Scientist: How does a binder grip a surface where oily side chains, which favor burial, lie among charged and polar groups that need partners? That is the problem on this putative bacterial toxin, or possibly one domain of it.

The target is MCSQDEARGIISQLSESIAALFPQEQPDVILFGSYARNDAEDGSGVDVLYLIDAPRQAIAEKNWQIGGAAADLLMEHGVVVSPIVENRAYFHRNAETLPFFRNIRREGVRVSA

The starting nanobody is QVQLVESGGGLVQPGGSLRLSCVDSRSIDDYYFMNWYRQAPGKERELVAALYHDGDTSYADSVKGRFTISRDNAKNTVYLQMRDLKPEDTAVYYCNLVEVFSTDGNPWGQGTQVTVSS

The two are predicted to dock like this:
């Protein structure tokens, strides 16, 4: 595991990579999971949600590169990073209905992009 | 140790069909995305199909109407049904299953070769 300051640094690097993949997007960046709850343990991943305006197919076309960015950060920092990129409107439309989105809305912490 | 195992590839004639399988020891209900990618020699890896946790799907334009992604939760298996195969579909096909709360970086499988040739 890593400190909150280290997690924020990792998120900043990840956000640079996401911006390169989606250059005209202004992502909302949300930390969730154990680091957002401040109860991370050894083996915990840094769980980050990026909300952008691109449609789901455009996001899916780049999931390979998103995974590559996370793998690079794991190799550099020794911390598992779990990015999810999702369509902003879809997330907000389903935030009360889908359990996964409800959990993020309950515990997620907005992070500077 | 978690391992993704792709299978079902092989040599097939143009117009033929194959069904690829991706098996993981973890429950697929824990995944956010289930994806198939492919990579031909000298080319970049490209998305073929994606299946989301909510049942939504996405397909590359080159395979729409010919390929179908699906899952069988009882078997912890994701499938790619390929029909009307063309030489351009020749590639190594990779499965990628992305967890929400990953502890292992969402590993790739080894891939399965599909060759479409007379």
């Amino acid at each position: 595991m890593c400190s909150q300051d280290e997690a924020r640094g990792i998120i900043s690097q990840l956000s640079e990579s996401i911006a390169a993949l989606f250059p005209q997007e202004q992502p909302d960046v949300i930390l969730f999971g154990s680091y957002a709850r401040n109860d991370a343990e050894d083996g915990s991943g840094v769980d980050v949600l990026y909300l952008i305006d691109a449609p789901r197919q455009a996001i899916a076309e780049k999931n390979w590169q998103i995974g590559g960015a996370a793998a690079d950060l794991l190799m550099e920092h020794g911390v598992v990073v779990s990015p999810i990129v999702e369509n902003r409107a879809y997330f907000h439309r389903n935030a009360e209905t889908l359990p996964f989105f409800r959990n993020i809305r309950r515990e997620g912490v907005r992070v500077s992009a | 140790q978690v391992q993704l195992v792709e299978s079902g590839g092989g040599l097939v004639q143009p117009g033929g069909s194959l069904r690829l399988s991706c098996v993981d020891s973890r429950s697929i209900d824990d995944y956010y995305f289930m994806n198939w990618y492919r990579q031909a020699p000298g080319k970049e890896r490209e998305l073929v199909a994606a299946l989301y946790h909510d049942g939504d799907t996405s397909y590359a334009d080159s395979v729409k109407g010919r390929f179908t992604i699906s899952r069988d939760n009882a078997k912890n298996t994701v499938y790619l049904q390929m029909r009307d195969l063309k030489p351009e579909d020749t590639a190594v096909y990779y499965c990628n299953l992305v967890e929400v709360f990953s502890t292992d970086g969402n590993p790739w499988g080894q891939g399965t070769q599909v060759t479409v040739s007379s």

Colleague: All structures and binding effects here are computed, not measured. Numbering runs sequentially along each chain, with no antibody scheme.

Scientist: The first step changes the binder's Val100 to Asp and Thr103 to Tyr, both in CDR3. Val100 rests on target Phe100, while Thr103 grazes target Gly43 and Val80. What happens?

Colleague: The modelled interface deteriorates sharply, with no reliable pose. A charge against an aromatic ring is probably costly, though the bulky tyrosine may contribute.

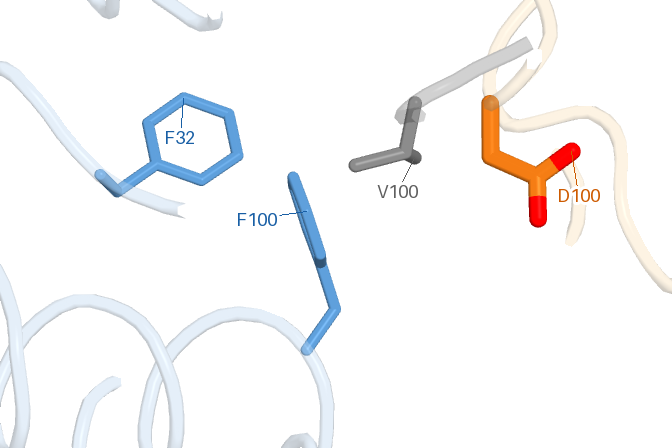
Val100 to Asp near target Phe32 and Phe100, with the old side chain gray, the new one orange and target residues blue. Only one of the repeated predictions is pictured each time, with dashes for its possible hydrogen bonds; a bond that most other predictions lack is treated as absent in the text.

Scientist: What about Tyr32 to Met, Val100 to Gly, Ser102 to Val and Asp104 to Leu? In CDR1, Tyr32 lies against target Ile84, Phe100 and Phe101 and hydrogen-bonds to Glu86. Val100 meets target Phe100, Ser102 makes a backbone hydrogen bond with target Ser82, and Asp104 brushes target Val80.

Colleague: This scores far below the starting design and cannot be placed with confidence. Losing both the ring and the valine plausibly strips the hydrophobic patch of its cover.

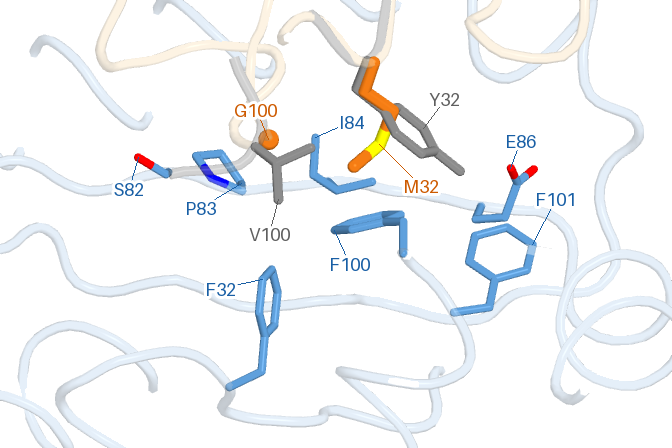
Tyr32 to Met and Val100 to Gly near target Ile84, Glu86, Phe100 and Phe101.

Scientist: Take Asn35 to Asp and Tyr52 to Trp. Asn35, in CDR1, hardly reaches target Asn63. Tyr52, in CDR2, leans on target Arg56 and hydrogen-bonds to its backbone.

Colleague: The modelled interface improves, and this becomes the working design. Asp35 hydrogen-bonds to target Asn63, while Trp52 gives up the backbone bond but spreads over target Arg56, Ile59 and Ala60. Either the new bond or the broader ring could be responsible.

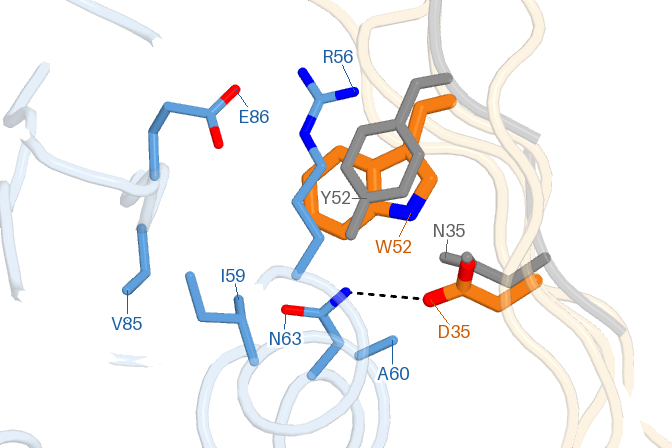
Tyr52 to Trp and Asn35 to Asp near target Arg56, Ile59, Ala60 and Asn63.

Scientist: And Tyr32 to Glu with Ser58 to Asn? Tyr32 covers the target's hydrophobic patch, and Ser58, in CDR2, sits against target Gln57.

Colleague: It scores far below the working design, without a dependable pose. Glutamate would put a charge among oily groups and beside target Glu86, likely a poor fit on both counts.

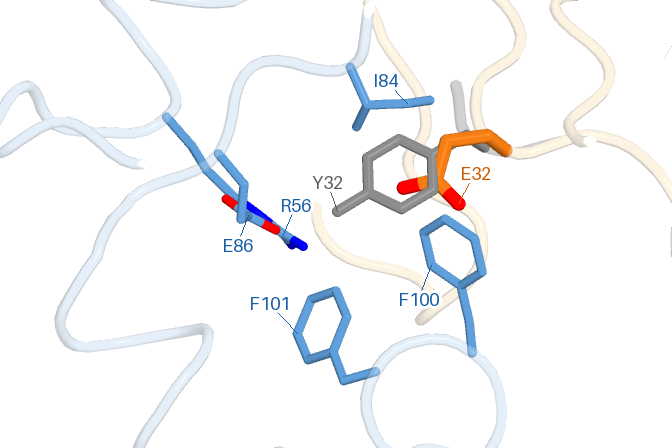
Tyr32 to Glu near target Ile84, Glu86, Phe100 and Phe101.

Scientist: Suppose we combine Phe33 to Pro, Ser58 to Thr, Ser102 to Pro and Thr103 to Ile. Phe33 rests on target Asn63 and Ser58 on Gln57, while the other two skim the target around Val80.

Colleague: The modelled interface deteriorates and the pose shifts. Thr58 adds contact with target Ala60, but Pro33 only brushes Asn63, and Pro102 and Ile103 make no lasting contact. Binder Tyr32 loses target Glu86 and Phe101. The prolines may reshape their loops.

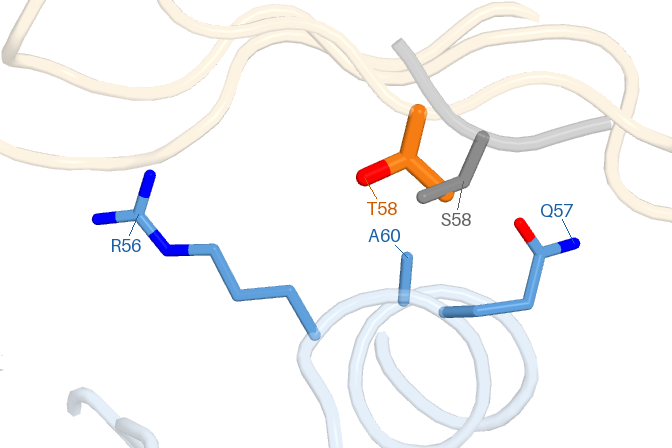
Ser58 to Thr near target Arg56, Gln57 and Ala60.

Scientist: How do Asp56 to Gly and Ser58 to Gly fare? In CDR2, Asp56 forms a salt bridge with target Arg56, and Ser58 touches target Gln57.

Colleague: They score far below the working design, leaving the pose uncertain. Two glycines remove those side chains and may also make the loop too flexible.

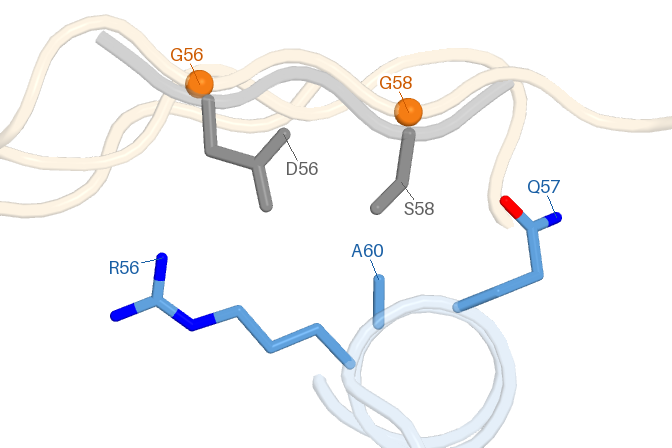
Ser58 to Gly and Asp56 to Gly near target Arg56, Gln57 and Ala60.

Scientist: Consider Phe33 to Ala and Asp104 to Thr. Phe33 lies on target Asn63, and Asp104 just reaches target Val80.

Colleague: This pair scores above the working design and replaces it. Ala33 has no stable contact, and Thr104 grazes target Leu74 and Val80. Elsewhere, binder Tyr37 gains a hydrogen bond to the target's Asn63 backbone, Ser58 gains one to target Gln57, and Asp54 meets target Leu98, though Trp52 leaves target Ile59. Shedding bulk or charge may let the neighbors settle.

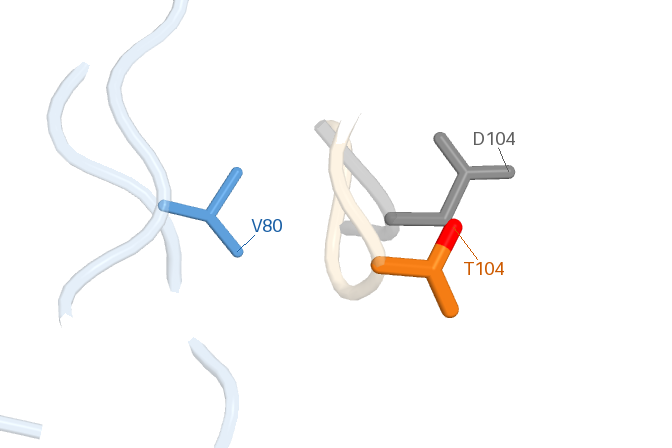
Asp104 to Thr near target Val80.

Scientist: What of Tyr32 to Val and His53 to Phe? Tyr32 spans target Ile84, Glu86, Phe100 and Phe101, and His53, in CDR2, also meets that phenylalanine at 101.

Colleague: The modelled interface deteriorates badly. Val32 keeps only target Ile84 and Phe100, while Phe53 contacts target Leu98, Phe100 and Phe101. Binder Ser58 loses its bond to target Gln57. Extra hydrophobic contact at 53 apparently cannot replace the ring at 32.

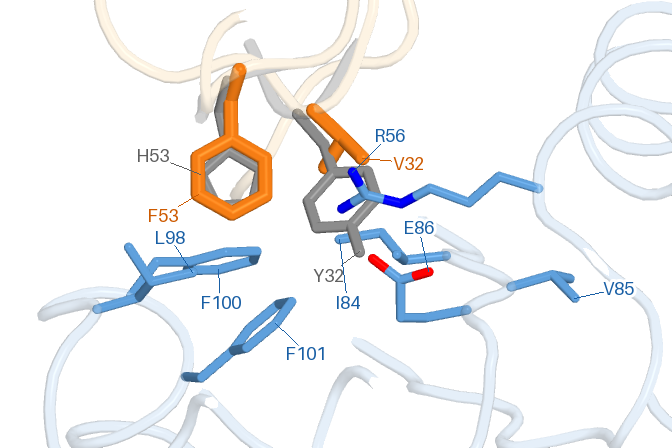
Tyr32 to Val and His53 to Phe near target Ile84, Leu98, Phe100 and Phe101.

Scientist: Now Asp30 to Arg and Tyr32 to Met. Asp30, in CDR1, has no regular target partner, and Tyr32 sits on the hydrophobic patch.

Colleague: That lands far below the working design, with no trustworthy pose. Methionine is oily but lacks a flat ring, which may matter, although the charge reversal at 30 could too.

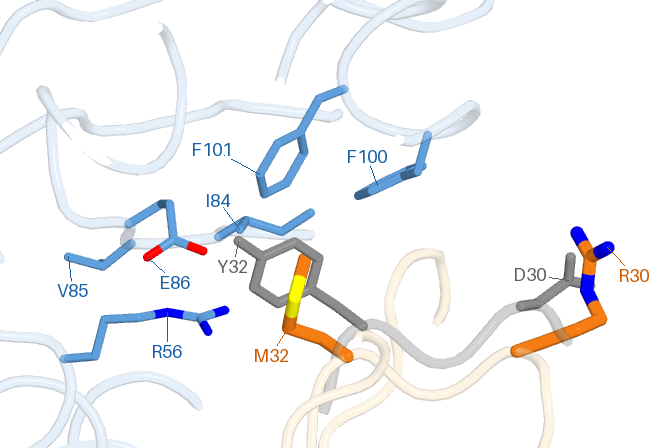
Tyr32 to Met and Asp30 to Arg near target Ile84, Phe100 and Phe101.

Scientist: What comes of Trp52 to Glu and Ser58 to Asn? Trp52 covers target Arg56 and Ala60, and Ser58 hydrogen-bonds to target Gln57.

Colleague: The modelled interface deteriorates severely, and no clear pose emerges. Glutamate might pair with the arginine, but probably cannot replace the ring's packing. Asn58 is also suspect, having appeared in another large drop.

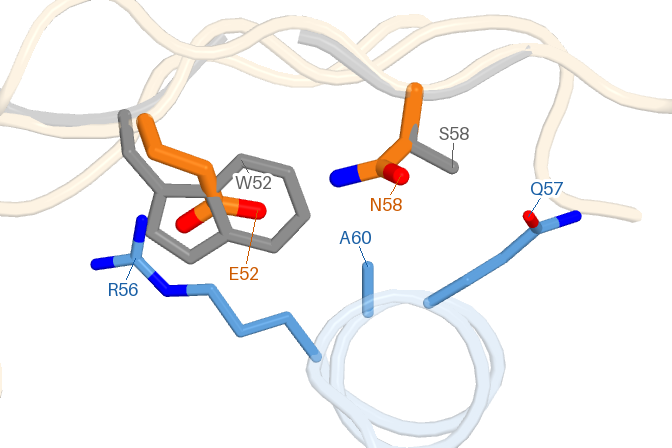
Trp52 to Glu and Ser58 to Asn near target Arg56, Gln57 and Ala60.

Scientist: And Trp52 to Tyr with Val98 to Asp? Trp52 lies over target Arg56 and Ala60, while Val98, in CDR3, rests on target Asn63.

Colleague: These score far below the working design, again without a firm pose. The starting design accommodates Tyr52, so the likelier cause is burying a charge at 98.

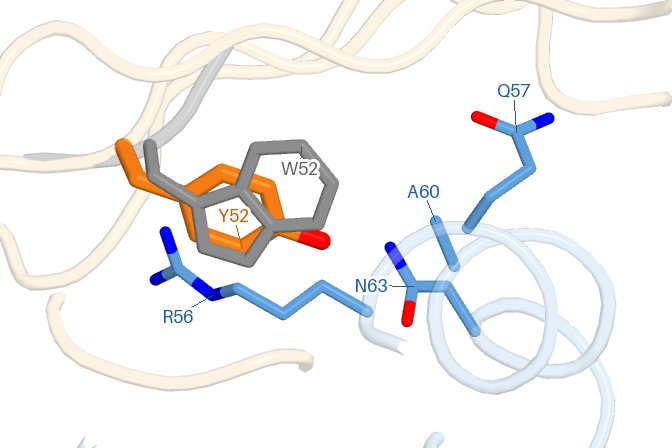
Trp52 to Tyr near target Arg56, Ala60 and Asn63.

Scientist: Another step has His53 to Ser and Thr103 to Ser. His53 contacts target Phe101, and Thr103 contacts target Gly43.

Colleague: The modelled interface is essentially unchanged, and the working design stays. Ser53 has no persistent contact and Ser103 brushes target Val80. Binder Tyr32 loses target Phe101 but hydrogen-bonds to Arg56. Neither replaced side chain seems essential.

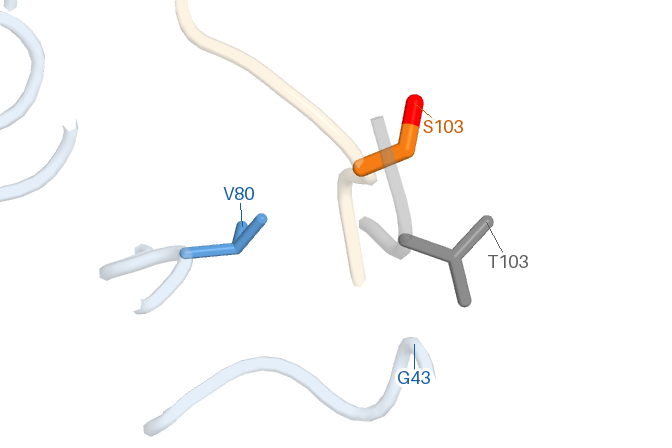
Thr103 to Ser near target Gly43 and Val80.

Scientist: Then Tyr32 to Phe, Asp54 to Glu, Asp56 to Glu and Phe101 to Asn? Tyr32 covers the patch and bonds to target Glu86. Both aspartates pair with target Arg56, and Asp54 also bonds to target Tyr90 and touches Leu98. Binder Phe101, in CDR3, lies on target Phe32, Gly33 and Asp47, with a backbone hydrogen bond to the last.

Colleague: The modelled interface improves, so all four carry forward. Binder Phe32 keeps the packing without the hydroxyl's bond. Glu54 retains its partners and adds packing on target Tyr90, Glu56 only skims target Arg56 and Tyr90, and Asn101 keeps just the backbone bond. Glu54's longer reach may help, but no mutation is isolated.

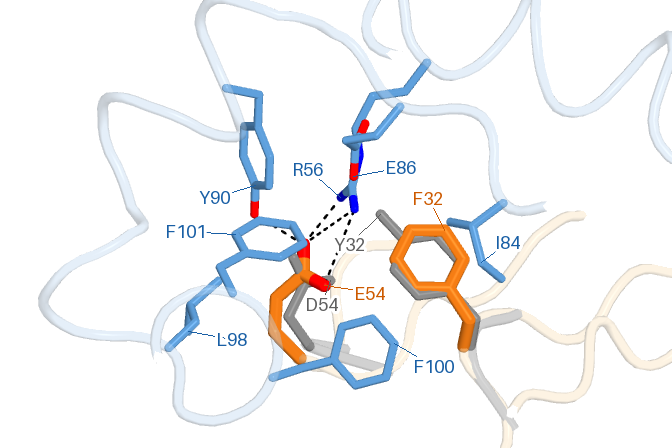
Tyr32 to Phe and Asp54 to Glu near target Arg56, Ile84, Tyr90 and Phe100.

Scientist: How about Phe32 to Leu and Thr103 to Arg? Binder Phe32 presses on target Ile84, Glu86, Phe100 and Phe101, and Thr103 on target Gly43.

Colleague: The variant scores far below the working design, with its placement unresolved. Leucine may be another inadequate substitute for a ring, and arginine may crowd the target loop.

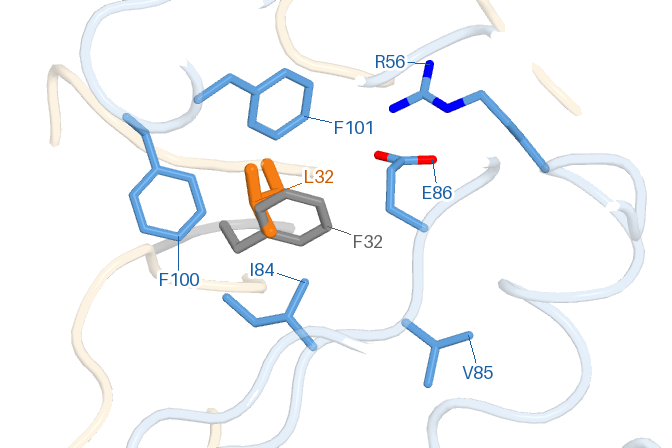
Phe32 to Leu near target Ile84, Phe100 and Phe101.

Scientist: What do Glu54 to Val and Val98 to Tyr do? Glu54 engages target Arg56, Tyr90 and Leu98, and Val98 abuts target Asn63.

Colleague: The modelled interface deteriorates greatly, and no convincing pose remains. Valine can form neither the salt bridge nor the side-chain hydrogen bond, and tyrosine may be too large for 98.

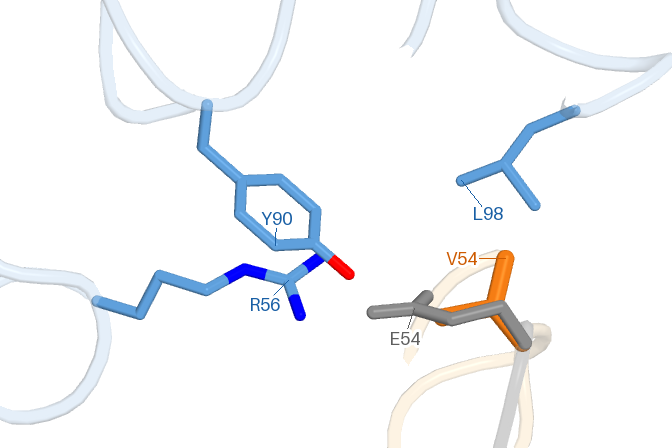
Glu54 to Val near target Arg56, Tyr90 and Leu98.

Scientist: And Val98 to Trp with Gly105 to Val? Val98 meets target Asn63, and Gly105, in CDR3, grazes target Val80.

Colleague: They fall far below the working design and yield no secure pose. Both add bulk, so crowding is plausible, and valine may also restrict a bend that glycine allows.

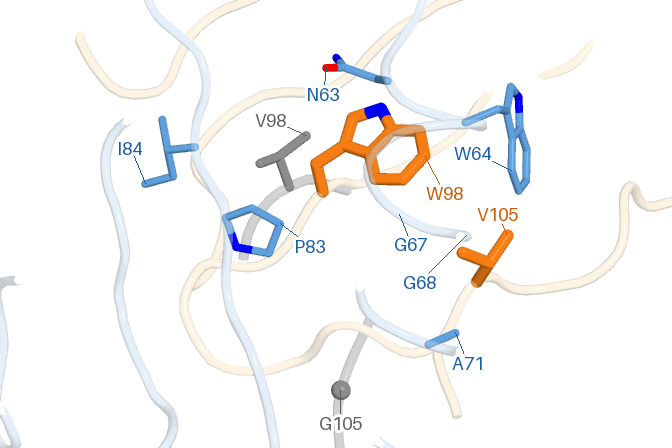
Val98 to Trp and Gly105 to Val near target Asn63, Trp64 and Gly67.

Scientist: Take Val100 to Leu and Asn101 to Arg. Val100 nestles against target Phe32, Ile84 and Phe100, and Asn101 has its backbone bond to target Asp47.

Colleague: The modelled interface deteriorates. Leu100 keeps only target Phe100, and Arg101 merely brushes target Asp47 and Ser82, with no salt bridge or backbone bond. The longer side chains seem to fit less snugly.

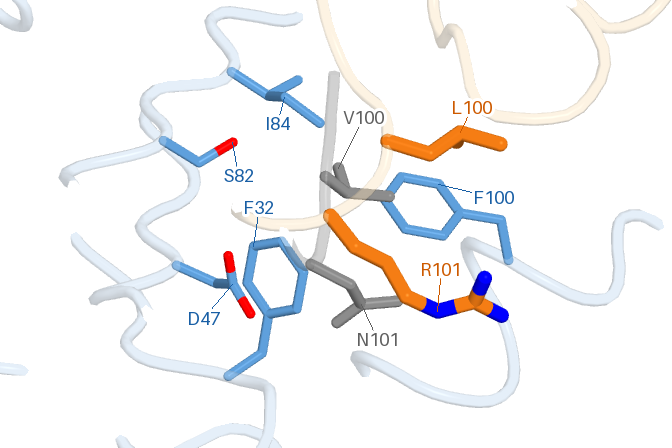
Val100 to Leu and Asn101 to Arg near target Phe32, Asp47, Ile84 and Phe100.

Scientist: What about Ser102 to Tyr and Asn106 to Gly? In CDR3, Ser102 lightly touches target Gly43, Gly45, Val80 and Ser82, and Asn106 skims target Gly67.

Colleague: The pair scores far below the working design, with no settled pose. Such faint contacts do not explain that, though tyrosine might clash or glycine loosen the loop.

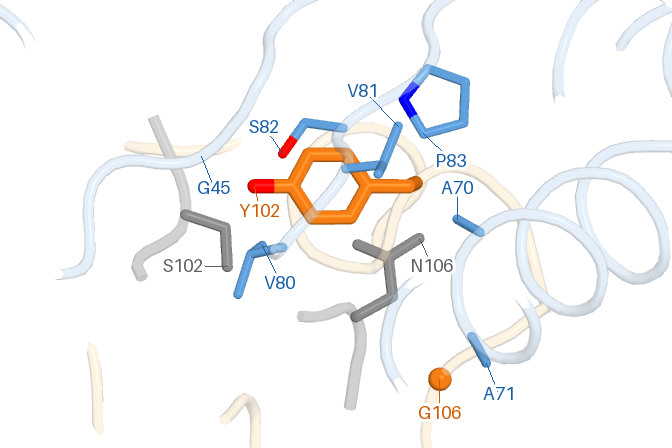
Ser102 to Tyr and Asn106 to Gly near target Gly45, Val80 and Ser82.

Scientist: Which design is best overall?

Colleague: The one from the thirteenth step, which scores far above the start and has a confidently predicted interface. Its new residues are Phe32, Ala33, Asp35, Trp52, Glu54, Glu56, Asn101 and Thr104.

Its sequence is QVQLVESGGGLVQPGGSLRLSCVDSRSIDDYFAMDWYRQAPGKERELVAALWHEGETSYADSVKGRFTISRDNAKNTVYLQMRDLKPEDTAVYYCNLVEVNSTTGNPWGQGTQVTVSS

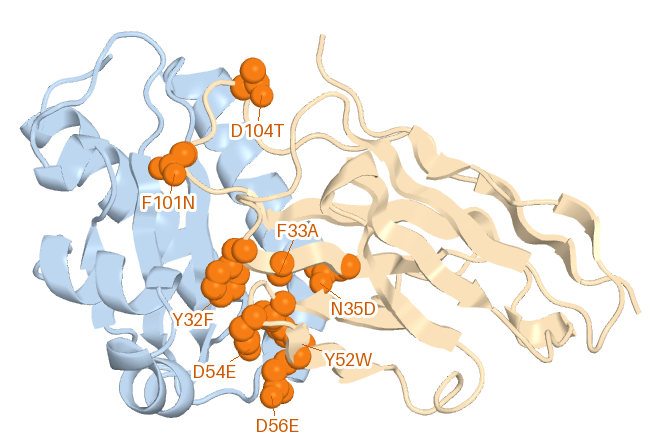
The final complex, with the target pale blue, the binder pale orange and side chains that differ from the start as orange spheres.

Scientist: So what does this target want from a binder?

Colleague: The predictions favor an aromatic ring at binder position 32 and a compact valine at 100, covering the target's patch around Ile84 and Phe100. They favor a broad ring at 52 over target Arg56 and Ala60, and an acid at 54 reaching target Arg56 and Tyr90. Binder Asp35 and Val98 suit target Asn63, Ser58 suits target Gln57, and position 101 seems to need its backbone bond to target Asp47 more than a ring. Throughout, the framework's Tyr37, Arg45 and Trp108 surround target Trp64.

Since mutations come in groups, individual blame is tentative. Still, the predictions disfavor non-aromatic residues at 32, charge at 98 or 100, bulk at 98 or 102, and prolines or glycines introduced into the contacting loops.